# Editing a nanobody against an HTH cro/C1-type protein from Nonomuraea

The target, an HTH cro/C1-type domain-containing protein from Nonomuraea: MLWEVISALSSLLVGKMAGQLGAWLRQELTRRGYDLAKGGQSQFAREADVHVSIINRVVNKGQGVEIDVLRRIGRALGFNVGEMLVLAGQVERDELPVRPPEELEEASHPEPAPDTNPYSDPYERQVWEMEGLSEFVRRSMIVAMQSAIRMEEEEDKRPNADVRQFRRPS

The starting binder, a 117-residue nanobody: QVQLQESGGGLVQPGGSLRLSCAASGFTFSNYVMRWYRQAPGEEREFVAFINIDGSLANYADSVKGRFTISRDNGKNTLYLQMNSLKPEDTAVYFCVADYRGEPPSWGQGTQVTVSS

Predicted starting complex, target first:
Amino acid sequence: MLWEVISALSSLLVGKMAGQLGAWLRQELTRRGYDLAKGGQSQFAREADVHVSIINRVVNKGQGVEIDVLRRIGRALGFNVGEMLVLAGQVERDELPVRPPEELEEASHPEPAPDTNPYSDPYERQVWEMEGLSEFVRRSMIVAMQSAIRMEEEEDKRPNADVRQFRRPS
Amino acid sequence: QVQLQESGGGLVQPGGSLRLSCAASGFTFSNYVMRWYRQAPGEEREFVAFINIDGSLANYADSVKGRFTISRDNGKNTLYLQMNSLKPEDTAVYFCVADYRGEPPSWGQGTQVTVSS
């Protein structure tokens, strides 16, 4: 506990994030009954199918590891590689989960929501899709727009393009 | 409460085969990493095999690679060790070990395997 606080403060003082995986792994192996002073690192290395020198550098020197090694360490302890990446400080938790590959391929050509908009004119459609307005209000605004355009056409005057060009809601 | 009961040990001739089973109860078996250890008389316990929670990854001690196969059936809460091409050096008590994140491992009582001509 105390040494972990001192280690974190040291990392802050020198601006390093090294050793986050190593500190966590040392604690986890200790909790699981590995005697790190008497062969526990070698025992874990055999179980994880990782060379013991790599485990030593992670635990004692705070070095990072390649993702394949991280995966092997995690699987030996019951963590998937995503969990290990979070524990190592390589990703944030809210960057997970990832979508299935099918959805990623679909996302390059996203499937649109069903089109329930009853209008074809681009500006009328834009009014219909405004958030925070009731259906009645949206229909009323569109009718007013249509009426104003008809009145301008009947008076044979320059169209008011600003009236027709509905401003974006954002 | 974790309960582990090994079975399937016995006397076998060199070159023979045995299949060990470990019946698990009292916990959610599919959340636990499982291991086999063995202990010969007068020796310390030795790692034999490991399998992750869904069975997609298994690792072995060098002395048993190619001869032993660890497997699990999460539907039956059972861990297995298929031991082929047995040698006198494989003579030991074999232990089922259940391991969960953040907890000390739980051990079974062991089953004796004796390989002798």
């Amino acid at each position: 506990m105390l040494w972990e606080v001192i280690s974190a403060l040291s990392s802050l003082l020198v601006g390093k994030m090294a050793g986050q995986l190593g500190a966590w792994l040392r604690q986890e192996l200790t909790r699981r009954g590995y005697d790190l002073a008497k062969g526990g690192q070698s025992q874990f290395a055999r179980e994880a199918d990782v060379h013991v020198s790599i485990i030593n550098r992670v635990v004692n020197k705070g070095q990072g590891v390649e993702i394949d090694v991280l995966r092997r360490i995690g699987r030996a302890l019951g963590f998937n590689v995503g969990e290990m990446l979070v524990l190592a400080g390589q990703v944030e938790r809210d960057e997970l989960p990832v979508r299935p590959p099918e959805e990623l391929e679909e996302a390059s050509h996203p499937e649109p929501a069903p089109d329930t908009n009853p209008y074809s004119d681009p500006y009328e459609r834009q009014v219909w899709e405004m958030e925070g307005l009731s259906e009645f209000v949206r229909r009323s605004m569109i009718v007013a727009m249509q009426s104003a355009i008809r009145m301008e056409e009947e008076e044979d005057k320059r169209p008011n393009a600003d009236v027709r060009q509905f401003r974006r809601p954002s | 409460q974790v309960q582990l009961q090994e079975s399937g040990g016995g006397l076998v001739q060199p070159g023979g085969s045995l299949r060990l089973s470990c019946a698990a109860s009292g916990f959610t078996f599919s959340n636990y990493v499982m291991r086999w250890y063995r202990q010969a008389p007068g020796e310390e316990r030795e790692f034999v095999a490991f399998i992750n929670i869904d069975g997609s990854l298994a690792n072995y001690a060098d002395s048993v690679k190619g001869r032993f196969t660890i497997s699990r059936d999460n539907g039956k809460n059972t861990l297995y060790l298929q031991m082929n091409s047995l040698k006198p050096e494989d003579t030991a008590v074999y232990f089922c070990v259940a391991d969960y994140r953040g907890e000390p491992p739980s051990w079974g009582q062991g089953t004796q395997v004796t390989v002798s001509s």

The site was largely helical. It offered charged side chains on target E28, R32, E47 and E83, and a stretch running from R75 and A76 into a loop at G78 and F79. The nanobody met it with all three CDR loops and with framework residues Y37 and F47. Numbering is sequential along each chain and follows no antibody scheme.

All structures and outcomes here are model predictions, so experiments could tell a different story. Each variant was compared with the parent, meaning the best design up to that point.

## D99A

Put simply, D99A was predicted to make the binder stick far less tightly. In the parent, D99 in CDR3 formed a salt bridge with target R32. Alanine has no charge to offer, and the variant found no reliable pose. The aspartate may have helped hold this loop in place.

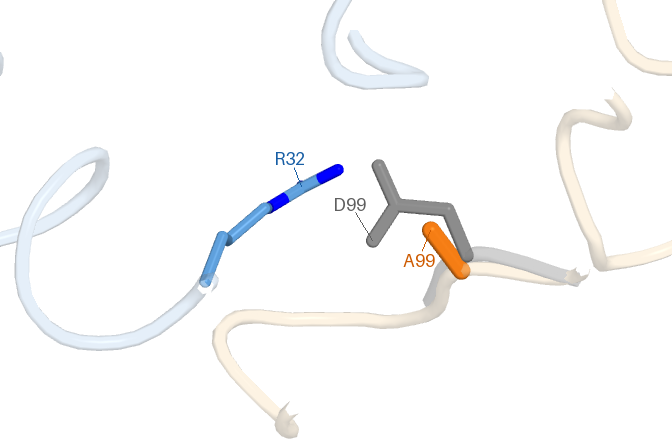
D99A laid onto the parent's pose beside target R32, with the old side chain gray, the new one orange and target residues blue. Here and below, any dashes link polar atoms that lie close in one sampled model; a bond that most other predictions lack is treated as absent in the text.

## P105M

For predicted binding, P105M was strongly detrimental. The binder's P105, in CDR3, had rested against target R32. Methionine is also nonpolar, but lacks the ring that restrains the backbone. No convincing complex emerged, perhaps because the loop relied on that stiffness.

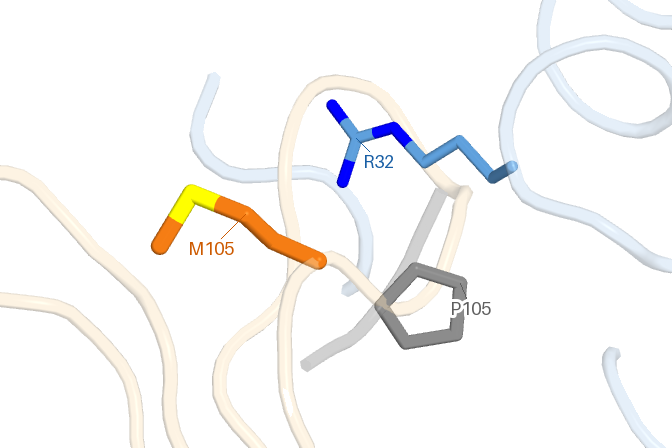
P105M overlaid on the parent's pose near target R32.

## Y100L and P104F

With Y100L and P104F, the binder was expected to bind much less readily. Both CDR3 residues had only grazed the target, Y100 at R32 and P104 at R31 and R32. Such light contacts don't explain why the pose became uncertain, and neither edit could be blamed alone.

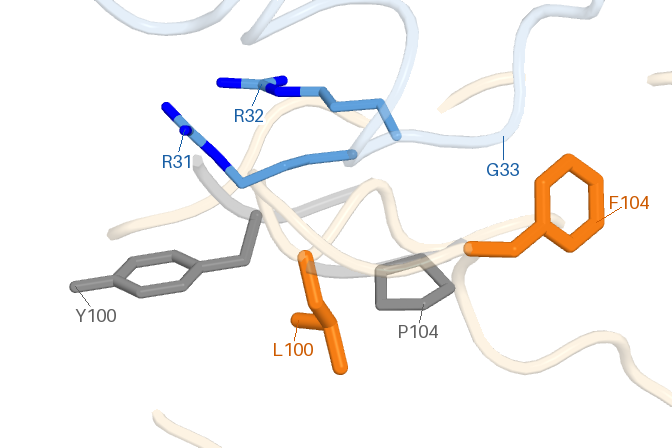
Y100L and P104F laid onto the parent's pose by target R31, R32 and G33.

## D99Y

D99Y left the binder with a far weaker predicted grip. Tyrosine, like alanine, could not reproduce the salt bridge to target R32, and no dependable pose was found. With a small and a large replacement both faring badly, size alone seemed an unlikely cause.

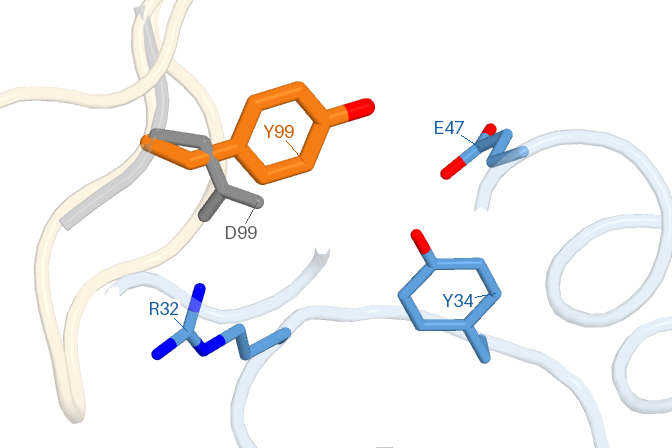
D99Y overlaid on the parent's pose with target R32, Y34 and E47.

## I53D and G102Y

For modelled binding, I53D with G102Y was very harmful. The binder's I53, in CDR2, had no consistent target contact, while G102 in CDR3 made a backbone hydrogen bond to target E28. The variant added a charge and a bulky ring at once, and without a trustworthy pose their effects could not be separated.

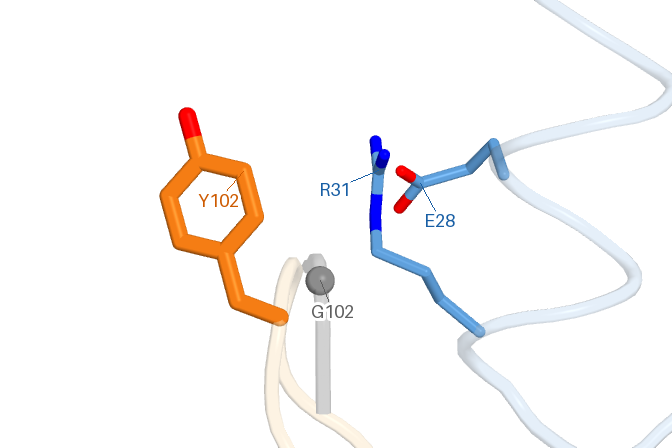
G102Y laid onto the parent's pose near target E28 and R31.

## L57I and D99Y

Carrying L57I and D99Y, the binder was predicted to engage the target much less readily. L57 in CDR2 had leaned on target R75, and isoleucine is a close relative. The placement was again uncertain. Since D99Y had done as much alone, this revealed little about position 57.

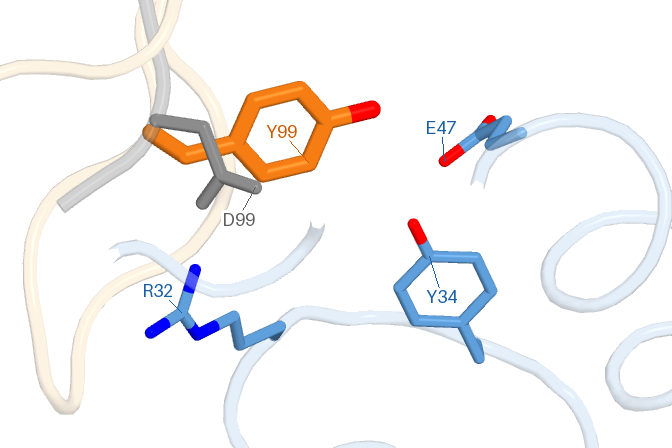
D99Y overlaid on the parent's pose among target R32, Y34 and E47.

## R35P and P104F

In short, R35P with P104F made the computed binding far weaker. The binder's R35, in CDR1, had packed against target E47, formed a salt bridge with it and hydrogen-bonded to the backbone of A76. Proline can make neither polar interaction, which plausibly contributed to the lack of a clear pose, although P104F may have shared the blame.

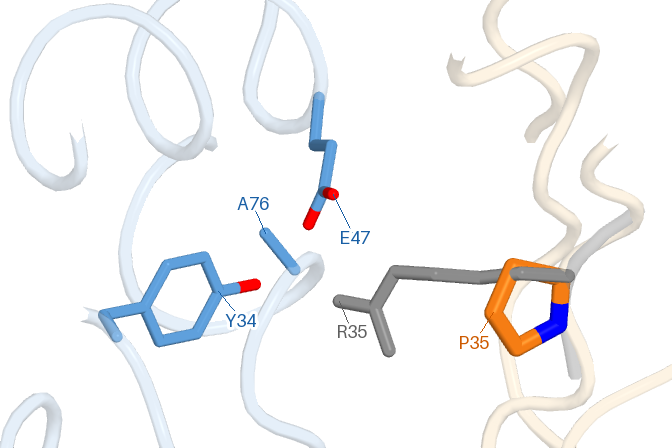
R35P laid onto the parent's pose with target Y34, E47 and A76.

## V33H

V33H was sharply detrimental to predicted binding. The binder's V33, in CDR1, had brushed the target from R75 to G78. The histidine variant had no credible pose, suggesting that a larger, more polar side chain fitted poorly against this stretch.

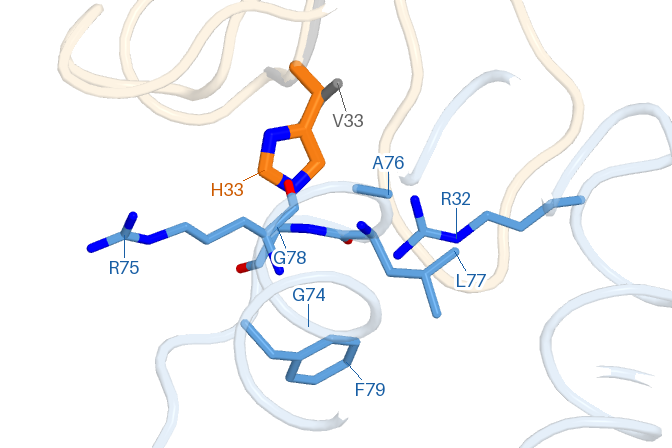
V33H overlaid on the parent's pose beside target R32 and G74 through F79.

## F50L

With F50L, the binder was expected to bind more readily. In CDR2, F50 had lain against target R75 and A76, whereas leucine contacted E47 and A76. The binder's V33 also settled against A76. The smaller side chain may have allowed a closer fit around this alanine. This variant became the parent.

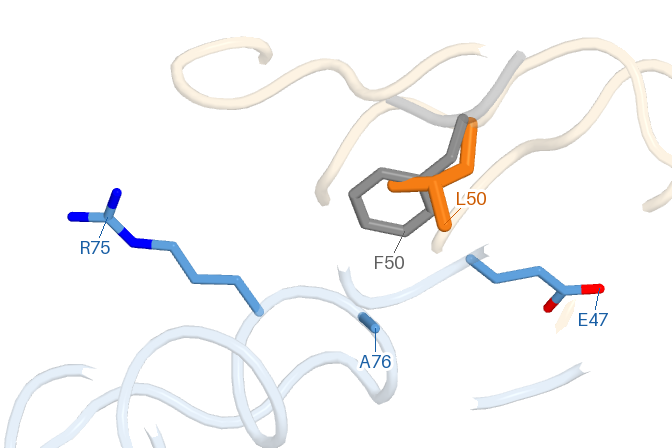
F50L with target E47, R75 and A76.

## P104N

Put simply, P104N made the binder stick far less tightly in the model. Proline had made only glancing contact with target R31 and R32, yet replacing it alone left no reliable pose. Both earlier P104F variants had also fared badly, so this proline probably mattered by shaping CDR3.

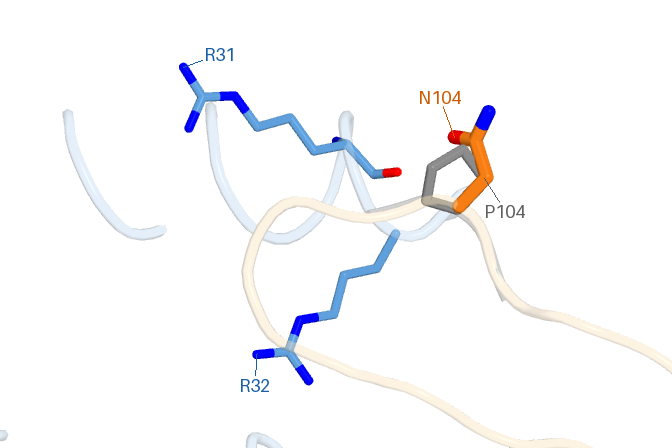
P104N laid onto the parent's pose near target R31 and R32.

## S56D and G102Y

For predicted binding, S56D with G102Y was beneficial. Position 56 in CDR2 had no lasting target contact before or after. Y102 kept glycine's backbone hydrogen bond to target E28, added a hydrogen bond to W24, and packed against W24, E28, R31 and F79. A tyrosine suits such a mix of aromatic rings and long side chains.

Those contacts made G102Y the likelier contributor, though it was never tested alone. Its earlier poor showing had come with I53D and before F50L, so context evidently mattered. Both S56D and G102Y were carried forward.

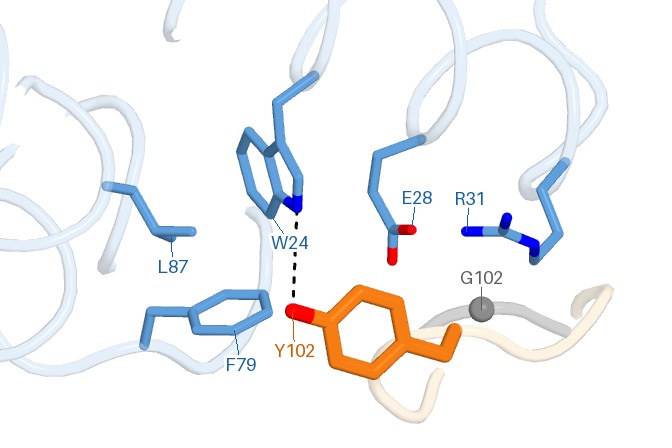
G102Y among target W24, E28, R31, F79 and L87.

## L57Y

Given L57Y, the binder was predicted to bind the target more readily. Tyrosine lay against target R75 as leucine had, and its flat ring may have been a better partner for arginine. Meanwhile the binder's D99 lost its salt bridge to target R32. That bridge was therefore dispensable here, and may not fully explain the earlier D99 results. L57Y joined the parent.

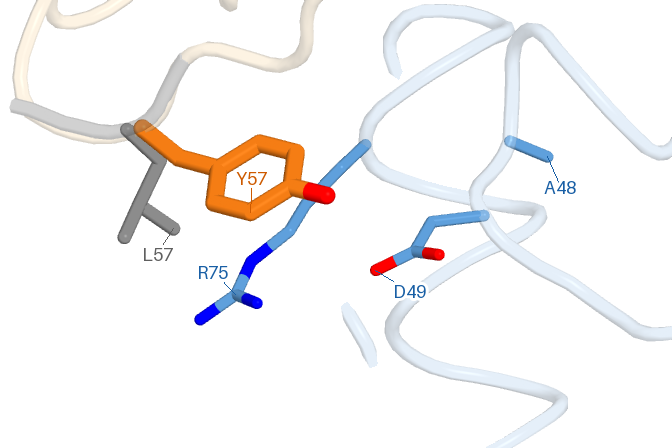
L57Y near target A48, D49 and R75.

## V33Q and L50F

Together, V33Q and L50F greatly loosened the predicted hold. Q33 traded valine's packing on target A76 for contact with G78 and hydrogen bonds to the backbones of A76 and G78. F50 returned to R75 and A76, giving up E47.

The pose shifted. The binder's D99 regained its salt bridge, but R35 lost a hydrogen bond to target Y34, and Y102 lost those to W24 and E28. Extra bulk near A76 may have displaced the binder, though neither edit's share was isolated.

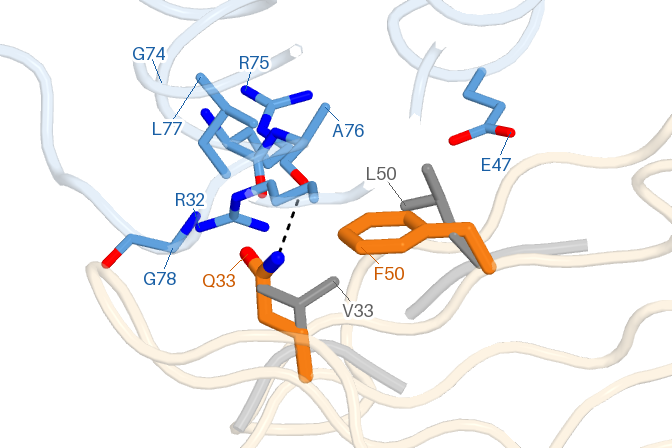
V33Q and L50F with target R32, E47 and G74 through G78.

## Y57H and Y102N

For computed binding, Y57H with Y102N was detrimental. H57 still touched target R75. N102 kept the backbone hydrogen bond to E28 and made a new one to R31, but lost tyrosine's broad packing and its bond to W24. That lost surface was a plausible cause, although the smaller ring at 57 may also have counted.

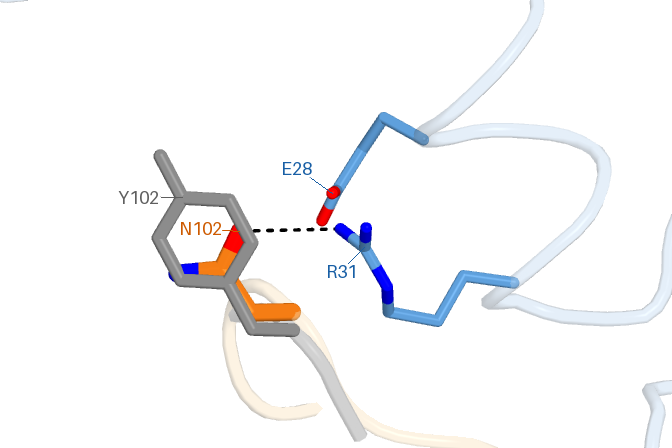
Y102N beside target E28 and R31, with the old binder laid onto the new pose.

## I53M

With I53M, the binder was expected to bind about as before. By now I53 in CDR2 rested on target G78, and methionine did the same. Either nonpolar side chain apparently sufficed, and the parent kept isoleucine.

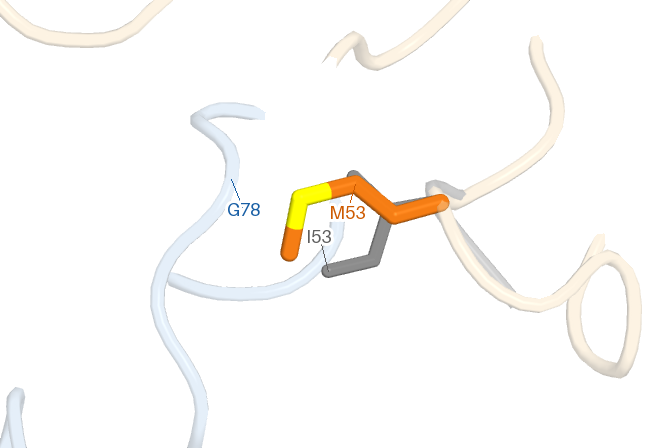
I53M next to target G78.

## The final design

The best design carried F50L, S56D, L57Y and G102Y. It had a confidently modelled interface and far better predicted binding than the start.

Its sequence: QVQLQESGGGLVQPGGSLRLSCAASGFTFSNYVMRWYRQAPGEEREFVALINIDGDYANYADSVKGRFTISRDNGKNTLYLQMNSLKPEDTAVYFCVADYRYEPPSWGQGTQVTVSS

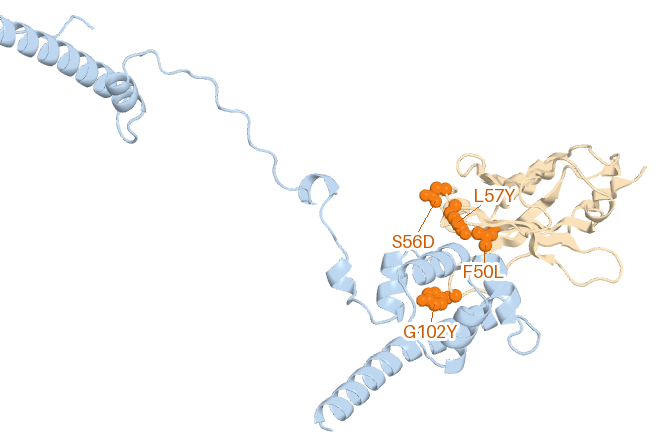
The whole final complex, with the target pale blue, the binder pale orange and side chains that differ from the start as orange spheres.

## What this target wants

The predictions favored a polar core around target E47. There, binder R35 supplied a salt bridge despite sitting close to the like-charged target R32, Y37 and N59 made hydrogen bonds, and F47 added packing. Binder R101 paired with target E83 and also engaged G78 and F79. Of these positions only 35 was edited, so the case for them rests mostly on modelled contacts.

Around that core, the predictions favored compact nonpolar side chains at binder positions 33 and 50 against target A76, and isoleucine or methionine at 53 against G78. Tyrosine was preferred at 57 against R75 and, in the later designs, at 102 against W24, E28, R31 and F79. D56 came along with no demonstrated role.

They disfavored larger polar residues at 33 and the replacement of either proline at 104 and 105. D99 also looked best left alone, even though its salt bridge did not persist. New polar contacts were a poor trade when they came at the expense of Y102's fit.